Refining a minibinder against an N-acetyltransferase domain-containing protein

The target is an N-acetyltransferase domain-containing protein.

Target sequence: MNIKAIEASQTWQIRHEVMWPDQPFEFVKLEEDNAGLHFGVFDREKLVSIVSCFIVNDEMQFRKLATLEDFQGKGIASKLLEYILKLAKEKDLKKVWCNARTNKKSFYEKFKMIDTNKTFTKSGQEFTIMEILL

Starting binder: LPARYAAFLTPEGLKRPENRRRLRALIERQVLAEARADGLSPAEARDLAARVGRNVVGSDEFIRFYLEKQPPDLEALGRQLYRDFAEKYYGNN

The two are predicted to dock like this:
């Protein structure tokens, strides 16, 4: 399995299938996509996992970390997250952060990301900002 | 399609610019109200409402998708739009 930089449009099918299968395909596209850095994990020629990264003020936010159902539970998302953390260090960025669902923060803690305790609720879901200073 | 929206909320009706502007304004008002009720700041609520209005009015696919769900009124439509688009713009996964 290889990690590669990909185009924003290559992420949309997995966003649709994994995150929003019941929405129109156009729903998965972000206005910010053209300014982002996008990465995927390939099993041979098949794209199986994605993440989108947005760099503002020397800080990287990642969003839409998603893996095809048949490929989940195999450490693929973990390898992809490690890859973007290494990339952020190579770019001399100040930190990496995400909006994490509070019931999923343990996944991010494995990568030395810490809970900032800056919490918020949107549409009935509770989130916290998770970050790692580089 | 609710009867009170029948003429204005059709593909033919929405070809007219005034109906498109009217739909956008109605959607933005309802999404703004839902966002404020959910605790978003005034600035966040206005930004979300504007993005939702633009996306829905700019896509016949969105219009058909949401109208085919036959929301009983504009408030129900706005609540569904708020839930879907808040997850899209603020959620991580």
């Amino acid at each position: 399995m290889n990690i590669k930089a990909i185009e924003a449009s290559q992420t949309w099918q997995i966003r649709h299938e994994v995150m929003w299968p019941d929405q129109p395909f156009e729903f998965v596209k972000l206005e910010e996509d053209n300014a982002g850095l996008h990465f995927g994990v390939f099993d041979r020629e098949k794209l199986v996992s994605i993440v989108s990264c947005f760099i503002v003020n020397d800080e990287m936010q990642f969003r839409k970390l998603a893996t095809l159902e048949d490929f989940q539970g195999k450490g693929i998302a973990s390898k992809l997250l490690e890859y973007i953390l290494k990339l952020a260090k190579e770019k001399d960025l100040k930190k990496v952060w995400c909006n994490a669902r509070t019931n999923k923060k343990s996944f991010y803690e494995k990568f030395k990301m810490i809970d900032t305790n800056k919490t918020f609720t949107k549409s009935g879901q509770e989130f916290t900002i998770m970050e790692i200073l580089l | 399609l609710p009867a009170r929206y029948a003429a204005f909320l059709t593909p033919e009706g929405l070809k007219r610019p005034e109906n498109r502007r009217r739909l956008r304004a109605l959607i933005e008002r309802q999404v703004l109200a839902e966002a404020r009720a959910d605790g978003l700041s005034p600035a966040e609520a206005r930004d979300l409402a504007a993005r939702v209005g633009r996306n829905v009015v700019g896509s016949d696919e969105f219009i058909r998708f949401y109208l085919e769900k036959q929301p009983p009124d504009l408030e129900a439509l706005g609540r569904q739009l708020y839930r879907d688009f808040a997850e899209k713009y603020y959620g991580n996964n």

All structures and binding outcomes here come from computed models of the complex, not from measurement.

1. The first round combines R54→F, D84→L and Y90→H. In the starting binder, R54 forms a salt bridge with target E31, and D84 hydrogen-bonds to target Q23 and rests on target F27. Binder Y90 lies against target K122 and makes a backbone hydrogen bond to target N99. The variant shows far poorer predicted binding, so the starting design remains the parent sequence. The model cannot place the variant reliably, and no single substitution can be blamed.

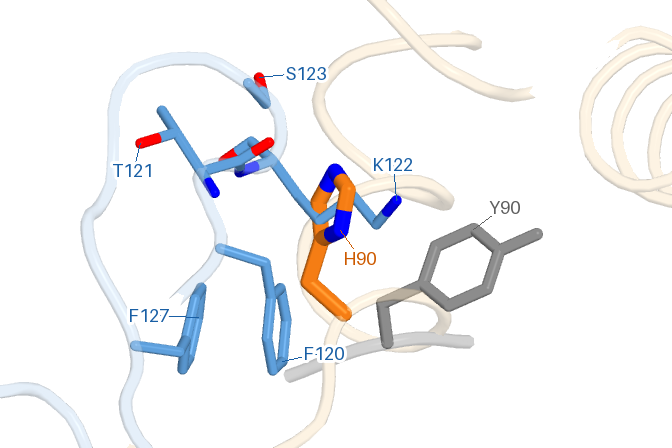
Y90→H overlaid on the parent's pose near target F120, T121, K122, S123 and F127, with the old side chain gray, the new one orange and target residues blue. These views use one predicted model apiece and draw its polar contacts as dashes; the text follows the consensus of the predictions, so the two can differ.

2. E61→H replaces a glutamate in the binder's fourth helix that touches target P24 and sits near the like-charged target E26. Predicted binding is about equal to that of the parent sequence, which is kept. The histidine hydrogen-bonds to target E26, but that gain may only offset the lost packing on the proline.

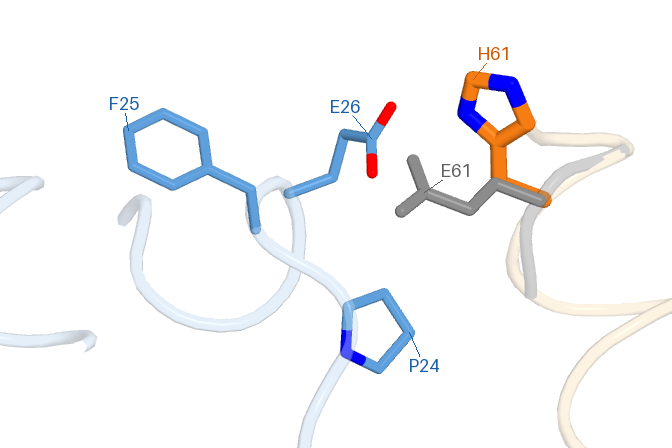
E61→H beside target P24, F25 and E26.

3. P11→L changes a first-helix residue with no consistent target contact. According to the model, it likely enhances binding, and the variant becomes the parent sequence. The leucine makes no lasting contact either, but binder E87 gains a hydrogen bond to target W20, and binder Y89 now meets target L30. Leucine generally suits a helix better than proline, so the effect may pass indirectly through the binder's fold.

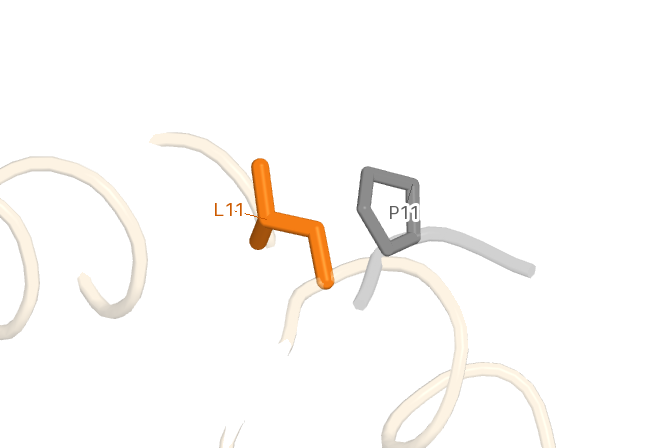
P11→L, with no target residue near enough to draw.

4. Y90→E removes the fifth-helix tyrosine that leans on target K122 and bonds through its backbone to target N99. With this substitution, the binder is predicted to bind far less strongly, and Y90 stays. No dependable bound structure emerges. Although glutamate could in principle pair with the lysine, this site probably needs the broad packing surface of a ring.

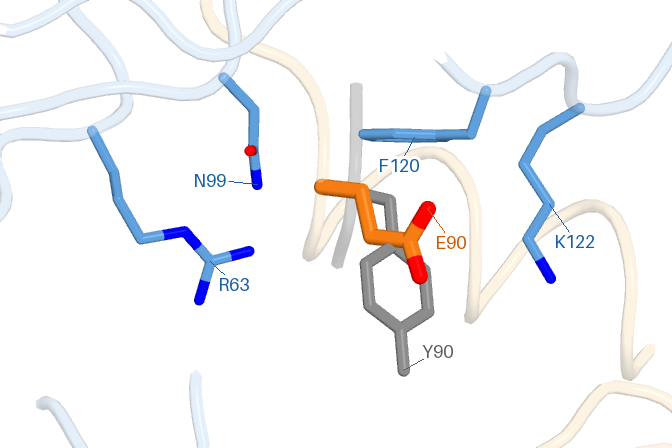
Y90→E among target R63, N99, F120 and K122.

5. F65→Y adds a hydroxyl to a fourth-helix ring lying on target Q23 and P24. Grafting it onto the parent sequence leaves the modelled grip about the same, and it is not adopted. The tyrosine covers the same residues, suggesting that the ring does the work. Elsewhere, binder E87 loses its salt bridge to target R101, and binder N92 trades a bond to the backbone of target K64 for contact with target M19.

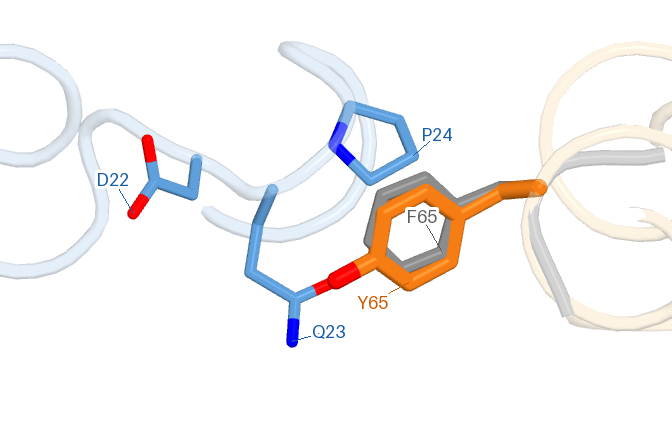
F65→Y beside target D22, Q23 and P24.

6. F62→Y alters another fourth-helix ring, which contacts target P24 and F27. This variant shows poorer predicted binding and is set aside. The tyrosine keeps both contacts, reaches target E26 and hydrogen-bonds to the backbone of target F27. However, binder E87 lets go of target W20, and binder Y89 of target L30. Accommodating the hydroxyl may shift the binder at the fifth helix's expense.

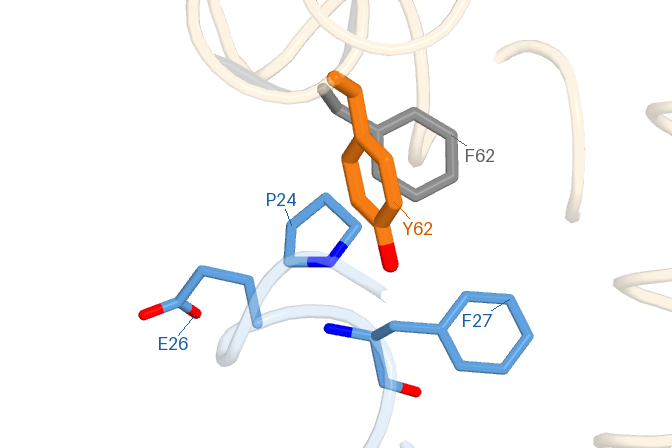
Binder F62→Y with target P24, E26 and F27.

7. E61→M puts an uncharged, flexible side chain where glutamate touches target P24. The computed interaction is about as favorable as before, so E61 remains. Methionine lies against target P24 and E26, while binder D38 loses its bond to target S123 and binder E87 parts from target W20. These gains and losses may cancel.

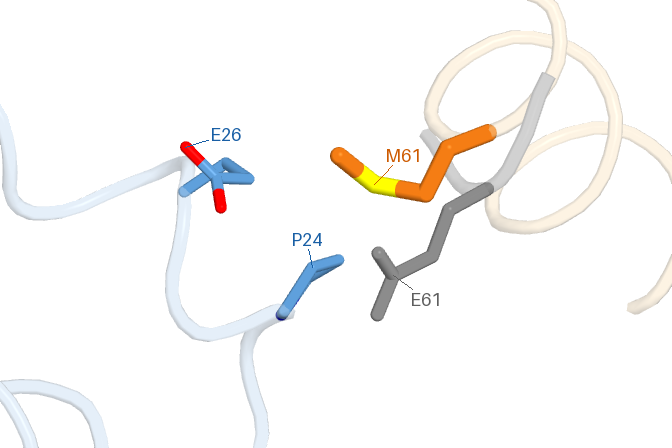
E61→M next to target P24 and E26.

8. D38→Q lengthens and neutralizes a second-helix residue that hydrogen-bonds to the backbone of target S123. The model suggests little effect on binding, and the parent sequence stands. Glutamine only grazes target T121 and G124, and binder R54 loses its salt bridge to target E31. In possible compensation, the backbone of binder R83 bonds to target S123, and binder Y89 engages target E31.

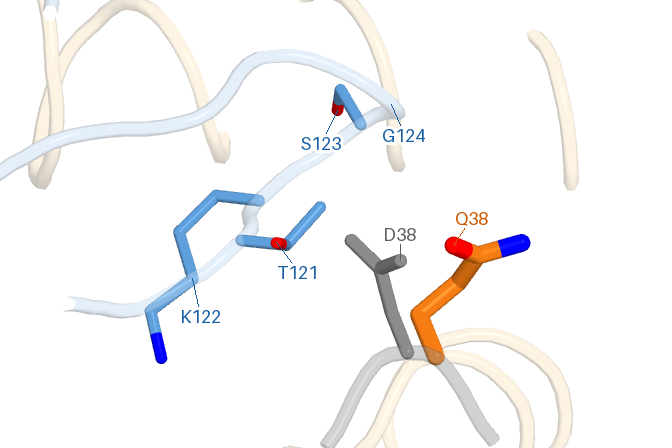
D38→Q near target T121, K122, S123 and G124.

9. Y90→P replaces the tyrosine that contacts target K122 and N99. Carrying proline here, the binder is expected to bind much more weakly, and the substitution is dropped. The model finds no convincing placement. Proline lacks both an aromatic ring and a backbone amide hydrogen, so it could disrupt packing, hydrogen bonding or the end of the helix.

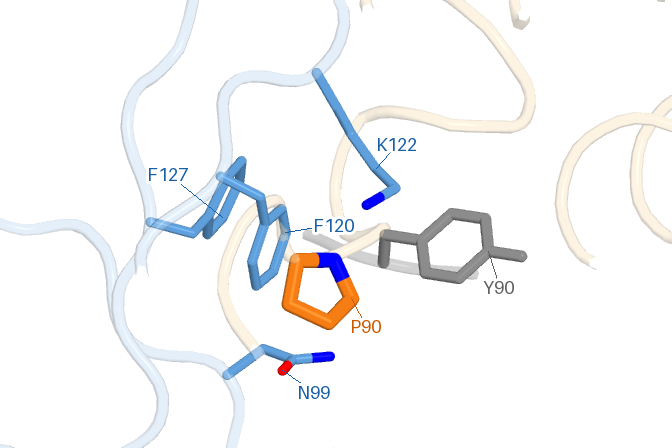
Y90→P overlaid on the parent's pose, with target N99, F120, K122 and F127.

10. F62→L exchanges the binder ring on target P24 and F27 for a smaller aliphatic group. Introducing it greatly loosens the predicted grip, so the parent sequence is unchanged. There is no trustworthy complex to inspect, but leucine's particular shape may fit this surface poorly.

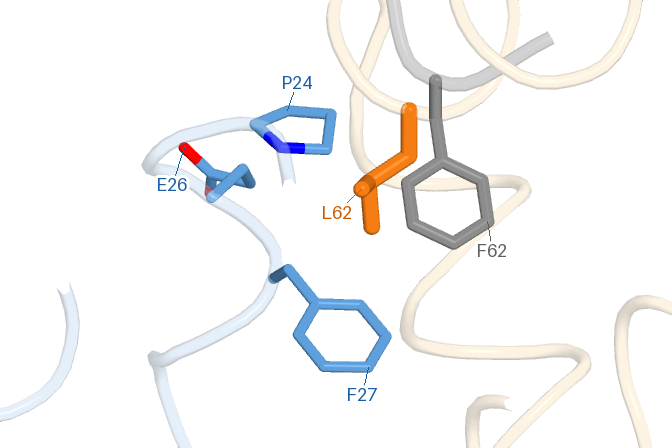
Binder F62→L with target P24, E26 and F27.

11. D84→S shortens the fifth-helix residue that bonds to target Q23 and touches target F27. The variant shows essentially unchanged predicted binding and is not carried forward. Serine preserves both interactions, suggesting that the charge is dispensable. Meanwhile, binder E61 gains a bond to the backbone of target F25, and binder E87 loses contact with target W20.

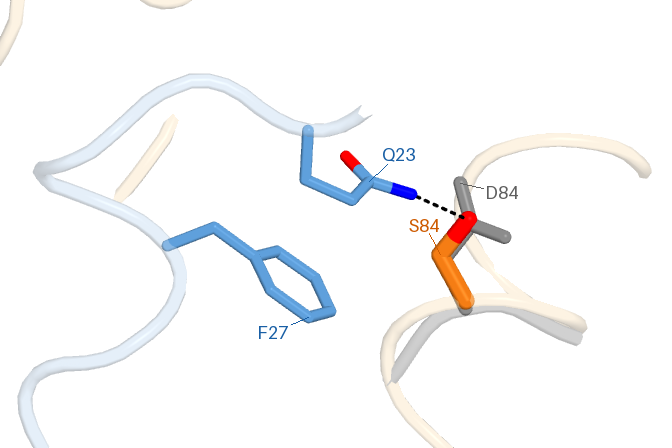
D84→S beside target Q23 and F27.

12. This round combines N55→Q, E87→D and Y90→F. Binder N55, in the third helix, has no stable partner; binder E87 engages target W20 and R101; and binder Y90 contacts target N99 and K122. Predicted binding is better, and the variant becomes the parent sequence. The glutamine reaches the backbone of target E26 with a hydrogen bond. The aspartate keeps the hydrogen bond to target W20 and the salt bridge to target R101, though it no longer nestles against the tryptophan. The phenylalanine retains tyrosine's contacts and adds target F120. Either new contact could help, but no substitution is tested alone.

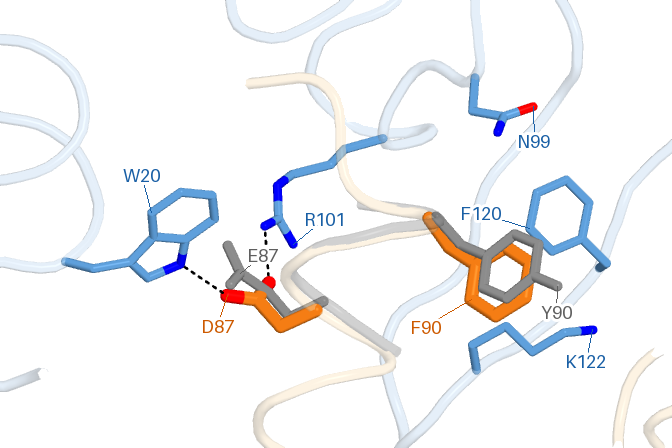
Y90→F and E87→D with target W20, N99, R101, F120 and K122.

13. R16→F changes a binder loop residue with no persistent target contact. By the model's account, it likely has no effect on binding, and R16 stays. Phenylalanine finds no partner either, which probably explains the result, although binder E61 drifts from target P24 and E26.

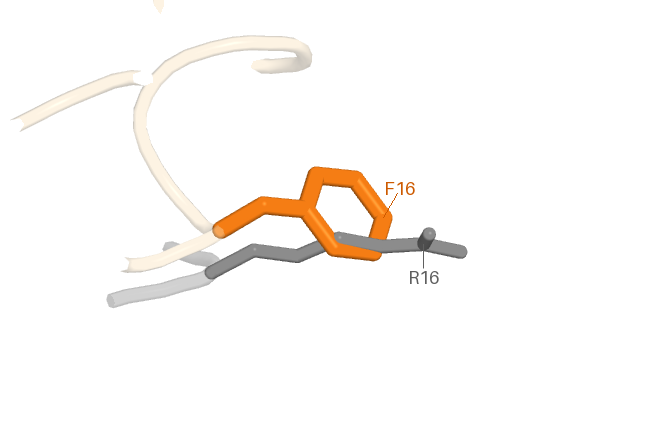
R16→F, with no target residue near enough to draw.

14. F62→I replaces the binder ring that, in the current parent sequence, rests on target F27. Bearing isoleucine, the binder is predicted to bind far more strongly, and it becomes the parent sequence. The new side chain sits against target E26, as does binder E61, which also bonds to that residue's backbone. Binder Q55 gives up its bond there and settles on target E31. Isoleucine branches closer to the backbone than leucine and may seat the helix better. Leucine was tried before the round 12 substitutions, however, so context may matter as well as shape.

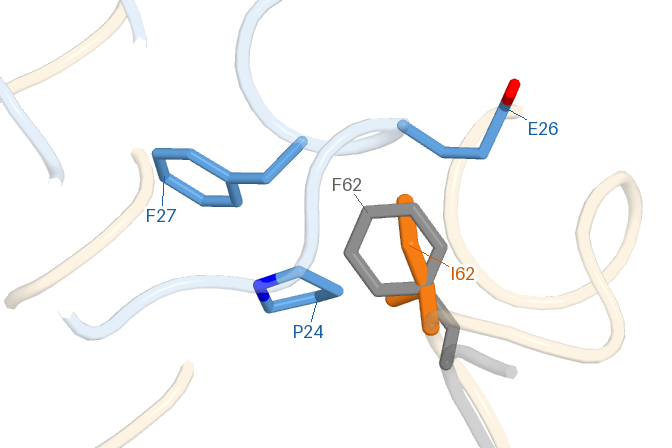
Binder F62→I with target P24, E26 and F27.

15. Y66→F, K88→R and F90→D come together. Binder Y66 only brushes target Q23 and F27, while binder F90 lies on target F120 and K122. Binder K88 fits against target W20, F27 and L30 and hydrogen-bonds with target F27, K29, R63 and K64. Adding all three sharply weakens the modelled grip, and none is kept. No reliable complex is obtained. An acid at position 90 echoes round 4, but disturbing the well-connected lysine could also be costly, and the effects cannot be separated.

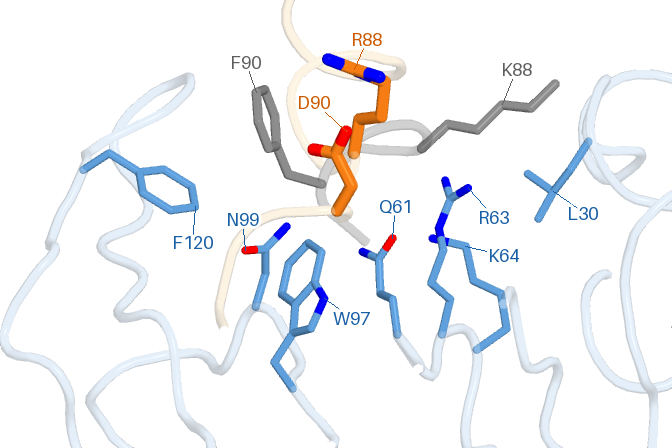
K88→R and F90→D overlaid on the parent's pose, with target L30, Q61, R63, K64, W97, N99 and F120.

16. R51→E reverses the charge of a third-helix arginine that forms salt bridges with target E31 and E32. The variant shows poorer predicted binding, so R51 is retained. Glutamate still touches target E31, but it now puts negative charge beside both acids, probably turning attraction into repulsion.

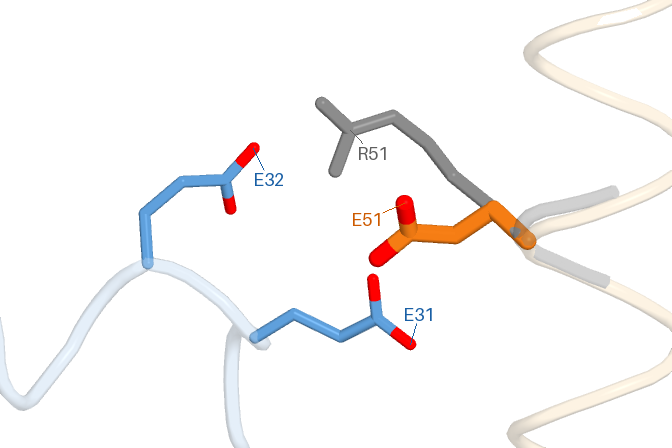
R51→E facing target E31 and E32.

The best design comes from round 14. It carries P11→L, N55→Q, F62→I, E87→D and Y90→F, and is predicted to bind far better than the start, with a confidently modelled interface.

Final binder: LPARYAAFLTLEGLKRPENRRRLRALIERQVLAEARADGLSPAEARDLAARVGRQVVGSDEIIRFYLEKQPPDLEALGRQLYRDFADKYFGNN

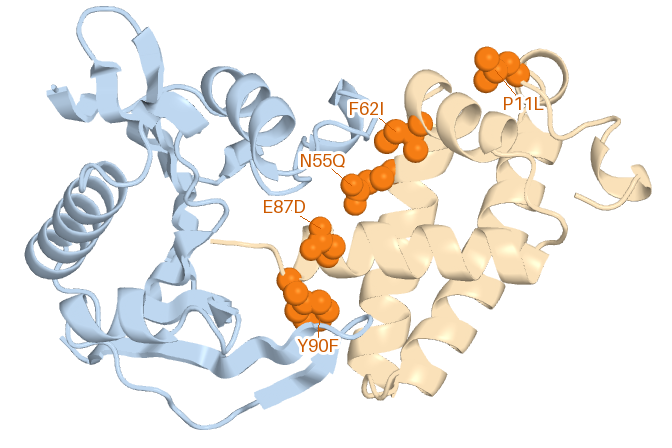
The final complex, with the target pale blue, the binder pale orange and side chains that differ from the start as orange spheres.

Against this target, the predictions favor an aromatic ring at binder position 90, with phenylalanine lying on target F120 and K122. Nearby, the best design keeps an acid at 87 for target W20 and R101, and the extensively connected lysine at 88. Arginine at binder position 51 suits the acidic target pair E31 and E32. At binder position 62, isoleucine against target E26 is favored, at least alongside the round 12 substitutions, and leucine at 11 appears to help indirectly. Binder positions 16, 38, 61, 65 and 84 tolerate the single substitutions tried without clear benefit. The predictions argue against acids or proline at 90, negative charge at 51, and treating hydrophobic residues as interchangeable at 62, where tyrosine fares worse than phenylalanine and leucine far worse.